This site on a glucuronosyltransferase from Hyphomicrobiales poses a mixed chemical problem. A binder has to cover greasy helical surfaces while finding partners for the polar backbone and charged side chains of a neighboring loop. All structures here are computed, and each outcome reflects a prediction about the interface rather than a measured affinity.

Target sequence: MILVSVGTQLPFDRLIRAIDDIAPKLDEEIVAQIGVTAYRPSNVTFHKTLAPIAYEDLVKQARVLVSHAGIGTILGAQKHKKPIVIFPRQAQFGEHRNDHQLATCRQLRHYKGVYVAETEAMLLETLQRGDLEPLTSSSAPDRRDGLIRFLRDFIDA

Starting minibinder, 66 residues: GLEDLIEQIRNSNDAEEVQNLTAQIFRAMGVENVEIEGRTLQVEIDGKEEYFIFFEEDGEVYFLKF

This is the structural model for those sequences.
């Protein structure tokens, strides 16, 4: 099963349209959390919102996650050791004020388990792969207090 | 010294500032191959490459480590 999430605060019509367009070509169940996105897909199961427990259950069942370059989606993939395909928001489409997500993607594509798709064609090609690697990490993402603890341990070692 | 840098991290809500301070700490500890590109900090620790990605979201600073 492919799980698609666009976050809860911003619409992402271009991603949901792209998933809807490729769904007939992907002989696999697709579930999409569309949030405040106006476009309603016809070829995938979708929800506007999901309770946190229901969303986490879908993440555990997923073969691959598809989302924008947001910290919440990357954390979910890392926690459950899932491959993630990032479809970055772009300023040229009015999806974000700047292209920070594109810049983030240029860094993230070097990690195992992170895949970047900037177009519908790339999204289809990536999702058809059977060899997607899980996103794994030695530590969970955290706020400043976690960073400070890591640095103090490193200094004292 | 290093404690001053840690205290500056504790008091900062700027991901770029936190990233730069973190890099300064690694360099002061003699870590080789400390590189910054955008919001990614790459370091080599005990022969392993580690990556820190820093974010600002809703006025908070987060990081992701690989």
């Amino acid at each position: 099963m492919i799980l698609v999430s666009v976050g809860t605060q911003l619409p992402f019509d271009r991603l949901i349209r792209a998933i809807d367009d490729i769904a007939p070509k992907l002989d696999e169940e697709i579930v999409a959390q569309i949030g405040v996105t106006a476009y309603r897909p016809s070829n995938v199961t979708f929800h506007k919102t999901l309770a946190p427990i229901a969303y986490e259950d879908l993440v555990k069942q997923a073969r691959v996650l598809v989302s924008h370059a947001g910290i919440g989606t990357i954390l979910g993939a890392q926690k459950h050791k899932k491959p993630i395909v990032i479809f970055p928001r772009q300023a040229q489409f009015g999806e974000h004020r700047n292209d920070h997500q594109l810049a983030t993607c240029r860094q993230l594509r070097h990690y195992k388990g992170v895949y970047v798709a900037e177009t519908e064609a790339m999204l289809l090609e990536t999702l058809q792969r059977g060899d997607l690697e899980p996103l794994t990490s030695s530590s969970a993402p955290d706020r400043r207090d976690g960073l400070i603890r890591f640095l103090r341990d490193f200094i004292d070692a | 010294g290093l404690e001053d840098l840690i205290e500056q991290i504790r008091n900062s809500n700027d991901a770029e500032e936190v990233q730069n301070l973190t890099a300064q700490i690694f360099r002061a500890m003699g870590v080789e191959n400390v590189e910054i590109e955008g919001r990614t900090l790459q370091v080599e620790i005990d022969g392993k490459e580690e990556y820190f990605i820093f974010f600002e979201e809703d006025g908070e600073v987060y990081f992701l480590k690989f």

In the starting model, the binder's two helices lie against the target helix bearing Ile148, Leu151, Phe154 and Ile155. Its third strand runs beside the target loop at Pro141 to Arg143, and its second strand reaches target Ile71, Thr104 and Leu108. Every change is made in the binder, and each mutant is compared with the current lead, initially this design.

## Mutant 1: helix 1, a loop and strand 3

Glu3Asp/Glu37Met/Tyr62Ile leaves predicted affinity about the same. The shorter Asp3 keeps the salt bridge to target Arg152, and Met37, like the glutamate, only grazes target Gln107. Ile62 gives up the tyrosine's packing against target Ile71 and Arg143 for light contact along the target loop. The combination is tolerated but is not carried forward.

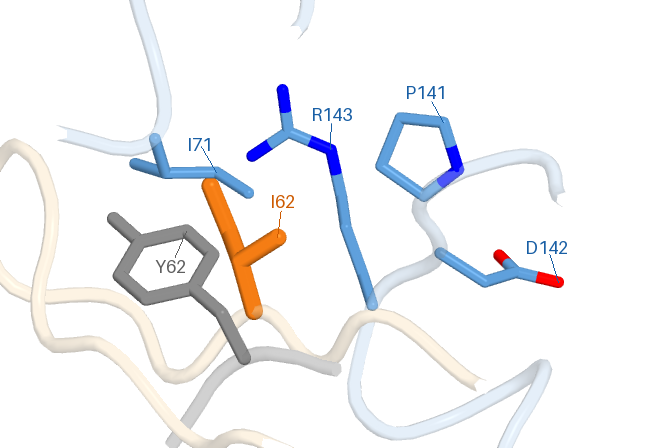
Tyr62Ile near target Ile71 and Pro141 to Arg143, with the old side chain gray, the new one orange and target residues blue. These views use one predicted model apiece and draw its polar contacts as dashes; the text counts only contacts that most of the models share.

## Mutant 2: strands 2 and 3

Phe55Ile/Glu57Leu/Phe63Thr is predicted to destabilize the complex, and its placement is uncertain. In the current lead, Phe55 covers target Ile71 and Thr104, while Phe63 lies across target Asp142, Arg143, Gly146 and Leu147. Glu57 has little contact. Replacing both rings with smaller side chains may leave these surfaces underfilled.

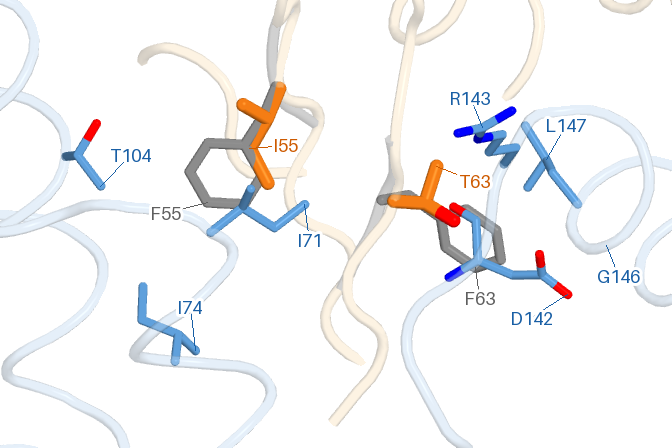
Phe63Thr and Phe55Ile laid onto the earlier pose, near target Ile71, Thr104, Gly146 and Leu147.

## Mutant 3: helix 2 and the sheet

Thr22Ile/Tyr51Glu/Leu64Met is a poorer predicted binder, with no reliable arrangement on the target. Originally, Thr22 meets target Leu151, Tyr51 brushes target Tyr111, and Leu64 rests on target Pro141. The mutant alters two packing shapes and swaps a ring for a charge, so the cause cannot be singled out.

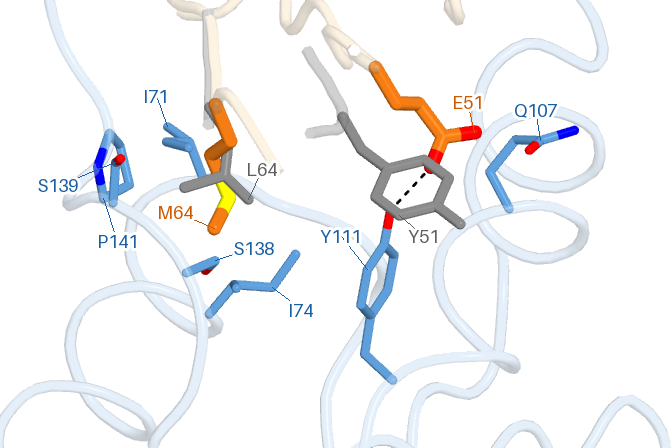
Leu64Met and Tyr51Glu near target Gln107, Tyr111 and Pro141.

## Mutant 4: positions 37, 62 and 66

Glu37Asp/Tyr62His/Phe66Tyr gives a predicted loss and an uncertain pose. Glu37 is peripheral, but Tyr62 contacts target Ile71 and Arg143, and Phe66 sits against target Leu108 and Tyr111. Histidine offers less packing surface and tyrosine adds a hydroxyl that needs a partner. Either could contribute.

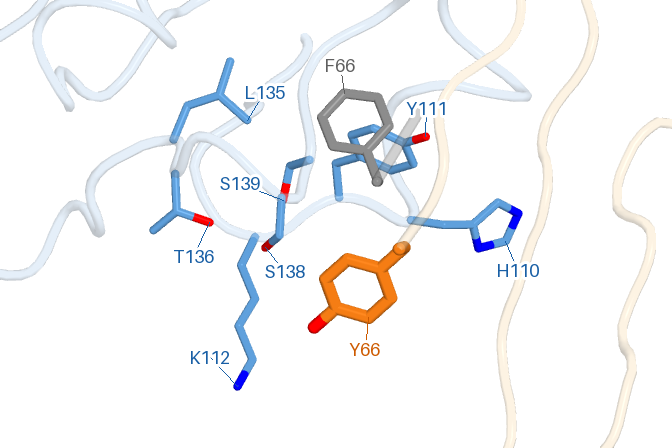
Phe66Tyr near target His110, Tyr111 and Ser138.

## Mutant 5: positions 6, 40 and 61

With Ile6Asn/Thr40His/Val61Glu, predicted affinity falls and the binder cannot be placed confidently. Ile6 had rested against target Ile148 and Arg152, where a polar amide seems a poor substitute for hydrocarbon. His40 also adds bulk where threonine met target Gln107, and Glu61 adds charge at the fringe of the target loop.

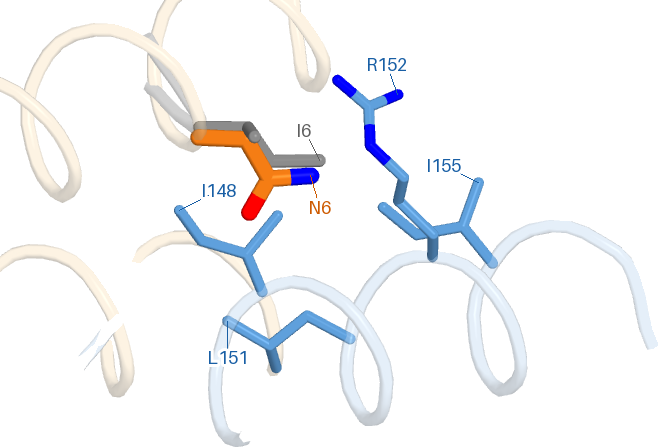
Ile6Asn laid onto the earlier pose, near target Ile148, Leu151 and Arg152.

## Mutant 6: the binder's C-terminal end

Tyr62Trp/Phe63Tyr/Phe66Leu is predicted to stabilize the complex. Trp62 leaves target Ile71 and spreads along target Pro141, Asp142 and Arg143. Tyr63 retains the backbone hydrogen bond with target Asp142 and the packing over target Gly146 and Leu147. Leu66 stays against target Tyr111 and gains hydrogen bonds through its backbone to that residue and to target Ser138. Elsewhere, binder Tyr51 reaches target Leu108 and binder Leu64 reaches target Gln78.

A broad indole and added backbone pairing plausibly hold the strand more closely to the loop, although no single change can take the credit. This mutant becomes the current lead.

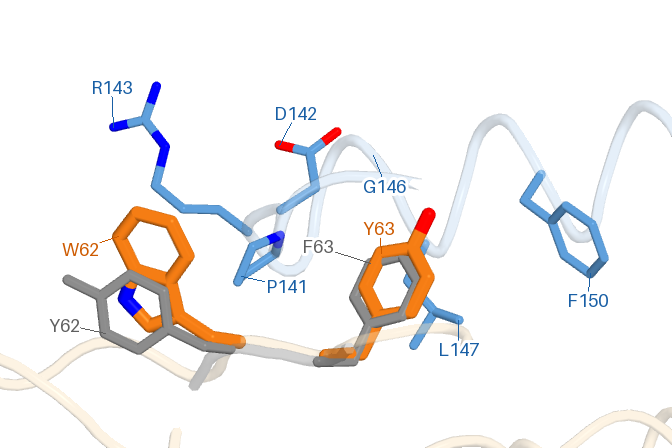
Phe63Tyr and Tyr62Trp, with the old binder laid onto the new pose, near target Pro141 to Arg143, Gly146 and Leu147.

## Mutant 7: positions 22, 62 and 66

Thr22Val/Trp62Arg/Leu66Phe brings a large predicted loss, without a trustworthy pose. Arg62 replaces the indole with a positive charge near target Arg143, which may be repulsive. Phe66 restores a ring where leucine met target Tyr111 and Ser138, and Val22 removes a hydroxyl beside target Leu151. Their separate effects are unknown.

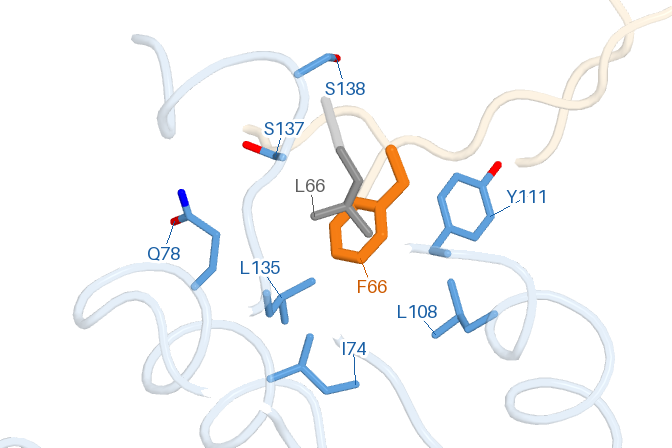
Leu66Phe near target Leu108, Tyr111 and Ser138.

## Mutant 8: helix 2 and strand 3

Predicted affinity falls sharply for Ile25Lys/Tyr63Trp/Lys65Leu, and the model settles on no dependable placement. Lys25 puts charge where isoleucine covered target Leu151 and Ile155, probably a costly exchange. Trp63 may crowd target Gly146 and Leu147, while Leu65 replaces a lysine that lay against target Phe150.

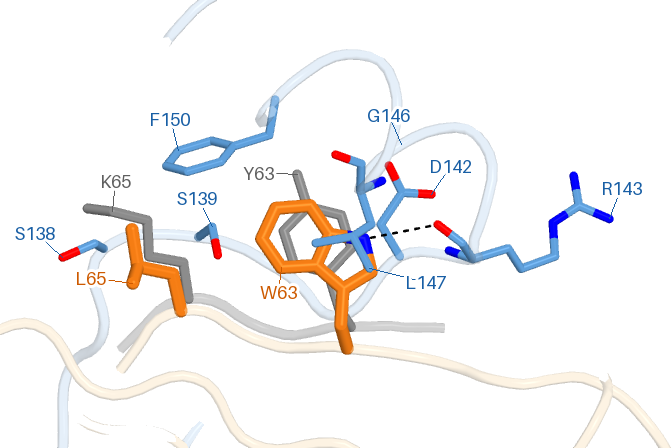
Tyr63Trp and Lys65Leu near target Asp142, Gly146, Leu147 and Phe150.

## Mutant 9: position 64

Leu64Ile is a poorer predicted binder. Leucine contacts target Gln78, Ser137 and Pro141, whereas isoleucine turns to target Ile71 and Leu75. Binder Tyr51 also loses target Leu108. The isomers are similarly hydrophobic, so shape is the likely issue: branching next to the backbone may fit less well beside the target loop.

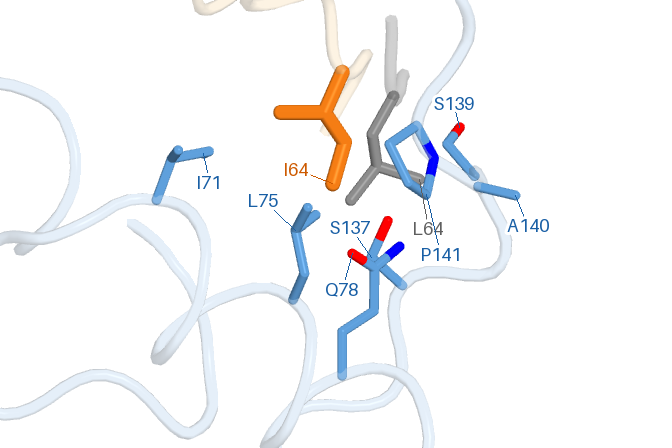
Leu64Ile among target Ile71, Leu75, Gln78, Ser137 and Pro141.

## Mutant 10: positions 12, 51 and 63

Ser12Tyr/Tyr51Gln/Tyr63His is predicted to destabilize the complex substantially, leaving its geometry in doubt. Tyr51 had packed against target Gln107, Leu108 and Tyr111, and Tyr63 had covered target Gly146 and Leu147. Smaller polar replacements may lose that coverage. Tyr12 also adds bulk where the binder's backbone bonds to target Arg144.

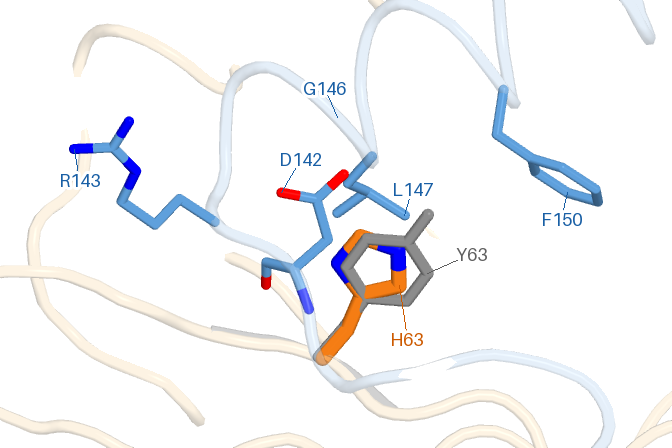
Tyr63His laid onto the earlier pose, near target Asp142, Gly146 and Leu147.

## Mutant 11: position 40

Thr40Val produces a large predicted gain. Threonine hydrogen-bonds to target Gln107. Valine, nearly the same shape but with a methyl for the hydroxyl, packs against target Ala103 and Gln107 instead. Nearby, binder Glu37 gains a salt bridge to target Arg106, binder Arg39 meets target His100, and binder Ile53 meets target Thr104, although some sheet contacts with target Ile71, Leu75 and Leu108 disappear.

This single change suggests that a compact nonpolar group seats the loop better on the target helix, outweighing the lost hydrogen bond. It is carried into the current lead.

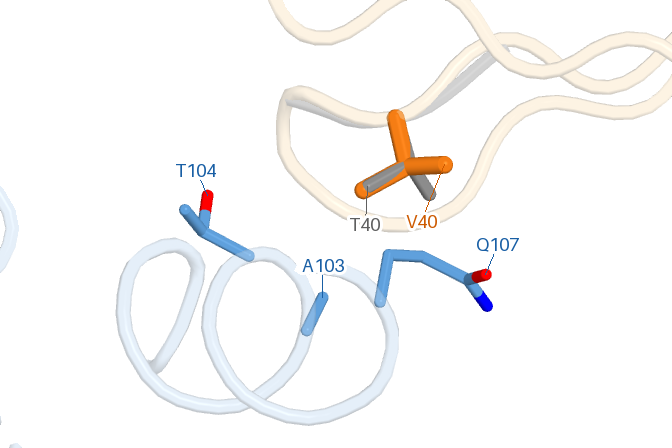
Thr40Val, with the old binder laid onto the new pose, beside target Ala103, Thr104 and Gln107.

## Mutant 12: position 64 with Val40 present

Leu64Ile now gives a large predicted loss. In this lead, leucine touches target Tyr111 and Ser139 to Pro141. Isoleucine keeps only the proline and shifts toward target Leu75 and Gln78. Binder Arg39 and Val40 also lose target His100 and Ala103, suggesting that the altered branching affects how the wider binder sits.

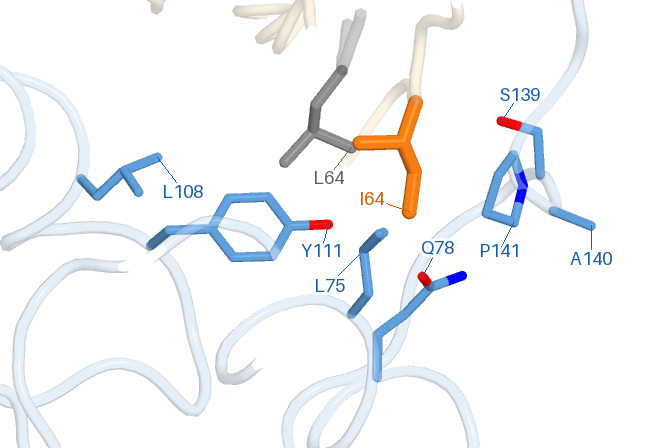
Leu64Ile among target Leu75, Gln78, Tyr111 and Ser139 to Pro141.

## Mutant 13: positions 2, 35 and 64

Leu2Pro/Glu35Ser/Leu64Ile is a much poorer predicted binder. Pro2 still touches target Ile155, and Ser35 gains a hydrogen bond to target Gln107. Ile64 loses target Tyr111, Ser139 and Ala140, and the binder's loop again leaves target His100 and Ala103. The result resembles Leu64Ile alone, so the other changes offer no evident rescue.

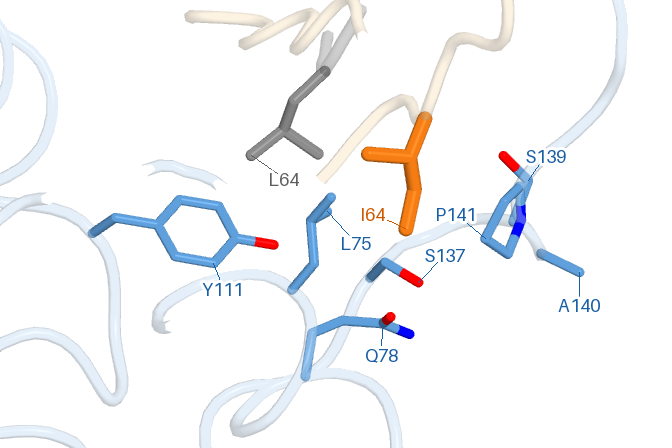
Leu64Ile near target Gln78, Tyr111, Ser137 and Pro141.

## Mutant 14: both helices and strand 2

For Leu2Ile/Phe26Tyr/Tyr51Asn, predicted affinity falls steeply. Ile2 keeps target Ile155, Tyr26 keeps target Leu151 and Phe154, and Asn51 trades packing on target Gln107 for contact and a hydrogen bond with target Tyr111. However, binder Ile6 and Ile25 lose target Leu151, and binder Val31 loses target Phe154. The added hydroxyl at 26 may disturb this greasy cluster, though it is not tested alone.

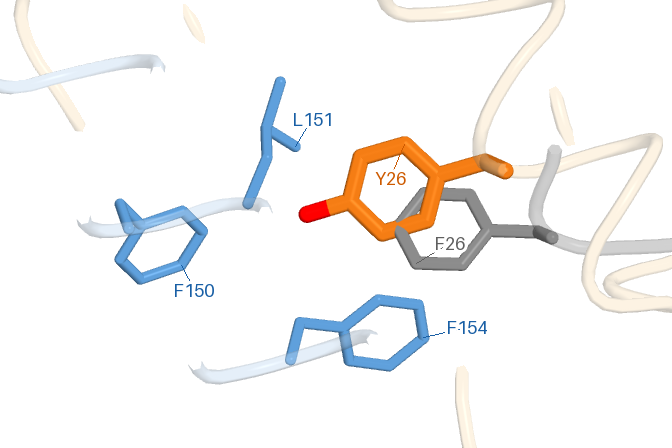
Phe26Tyr beside target Phe150, Leu151 and Phe154.

## Mutant 15: positions 11, 54 and 66

Asn11His/Phe54Tyr/Leu66Lys is predicted to destabilize the complex. His11 loses a faint contact with target Arg144, and Tyr54 remains marginal at target Leu147. Lys66 keeps target Tyr111 but loses target Gln107, while binder Phe52 and Ile53 gain some packing. These modest shifts do not clearly explain the result.

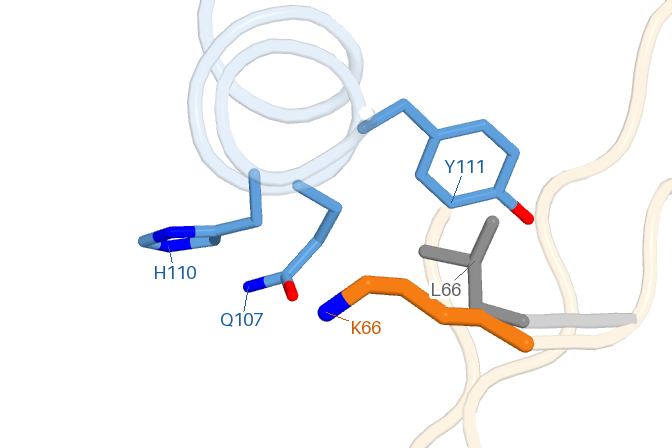
Leu66Lys near target Gln107, His110 and Tyr111.

## Mutant 16: strands 2 and 3 and the terminus

A large predicted loss follows Glu49Asp/Leu64Ile/Leu66Gln. Position 49 makes no lasting target contact either way. Ile64 retains only target Pro141, Gln66 retains only target Tyr111, and binder Glu37 loses its salt bridge to target Arg106. Leu64Ile could account for the decline, leaving glutamine's own effect unresolved.

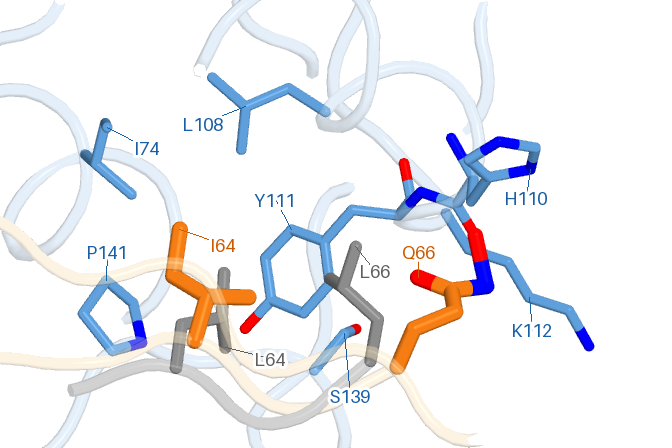
Leu64Ile and Leu66Gln near target Tyr111, Ser139 and Pro141.

## Mutant 17: positions 2, 39 and 60

Predicted affinity rises with Leu2Phe/Arg39Lys/Glu60Gln. Phe2 and Gln60 keep their predecessors' partners, target Ile155 and Arg143 respectively. Lys39 retains target His100 and also reaches target Ile71. Binder Glu35 and Val40 gain hydrogen bonds from their backbones to target Gln107, although Val40 gives up its earlier packing and binder Phe26 loses target Leu151. A reseated loop may explain the gain, but the changes are not separated. All are kept.

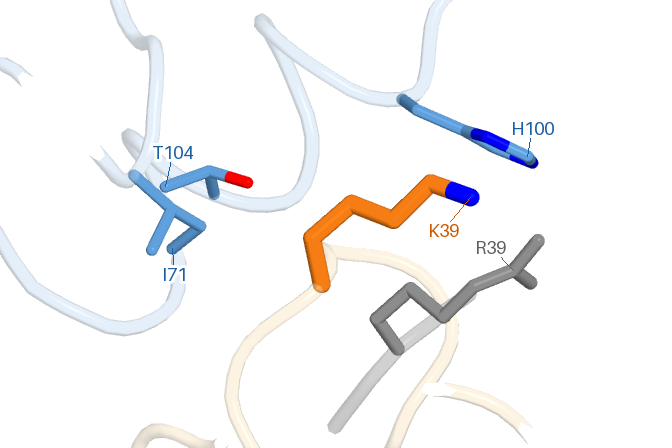
Arg39Lys near target Ile71, His100 and Thr104.

## What the predictions favor

Mutant 17 is the best design overall, a far better predicted binder than the start, with a confidently modelled interface. It carries Leu2Phe/Arg39Lys/Thr40Val/Glu60Gln/Tyr62Trp/Phe63Tyr/Phe66Leu.

Final sequence: GFEDLIEQIRNSNDAEEVQNLTAQIFRAMGVENVEIEGKVLQVEIDGKEEYFIFFEEDGQVWYLKL

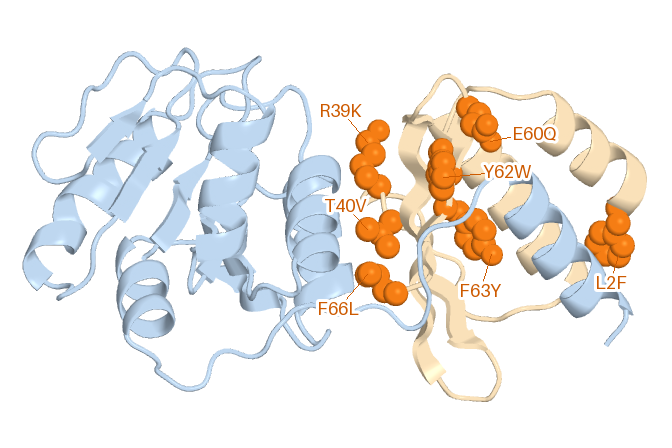
The final complex, with the target pale blue, the binder pale orange and side chains that differ from the start as orange spheres.

The predictions favor nonpolar coverage of target Ile148, Leu151, Phe154 and Ile155, supplied by binder Phe2, Ile6, Ile25, Phe26 and Met29, with an acid at binder position 3 facing target Arg152. Along the target loop, they favor a strand that pairs its backbone with target Ser138, Asp142 and Arg144. That strand presents Trp62 to target Pro141 through Arg143, Tyr63 to target Gly146 and Leu147, and Leu66 to target Tyr111, a trio supported as a group.

The firmest evidence concerns two binder positions tested alone. Position 40, beside target Gln107, favors small, nonpolar valine over threonine, and position 64, against target Pro141, favors leucine over isoleucine. From combined changes, the predictions more tentatively advise against polar groups at binder positions 6, 25 and 26, arginine at 62, and replacing the six-membered rings at 51, 55 and 63.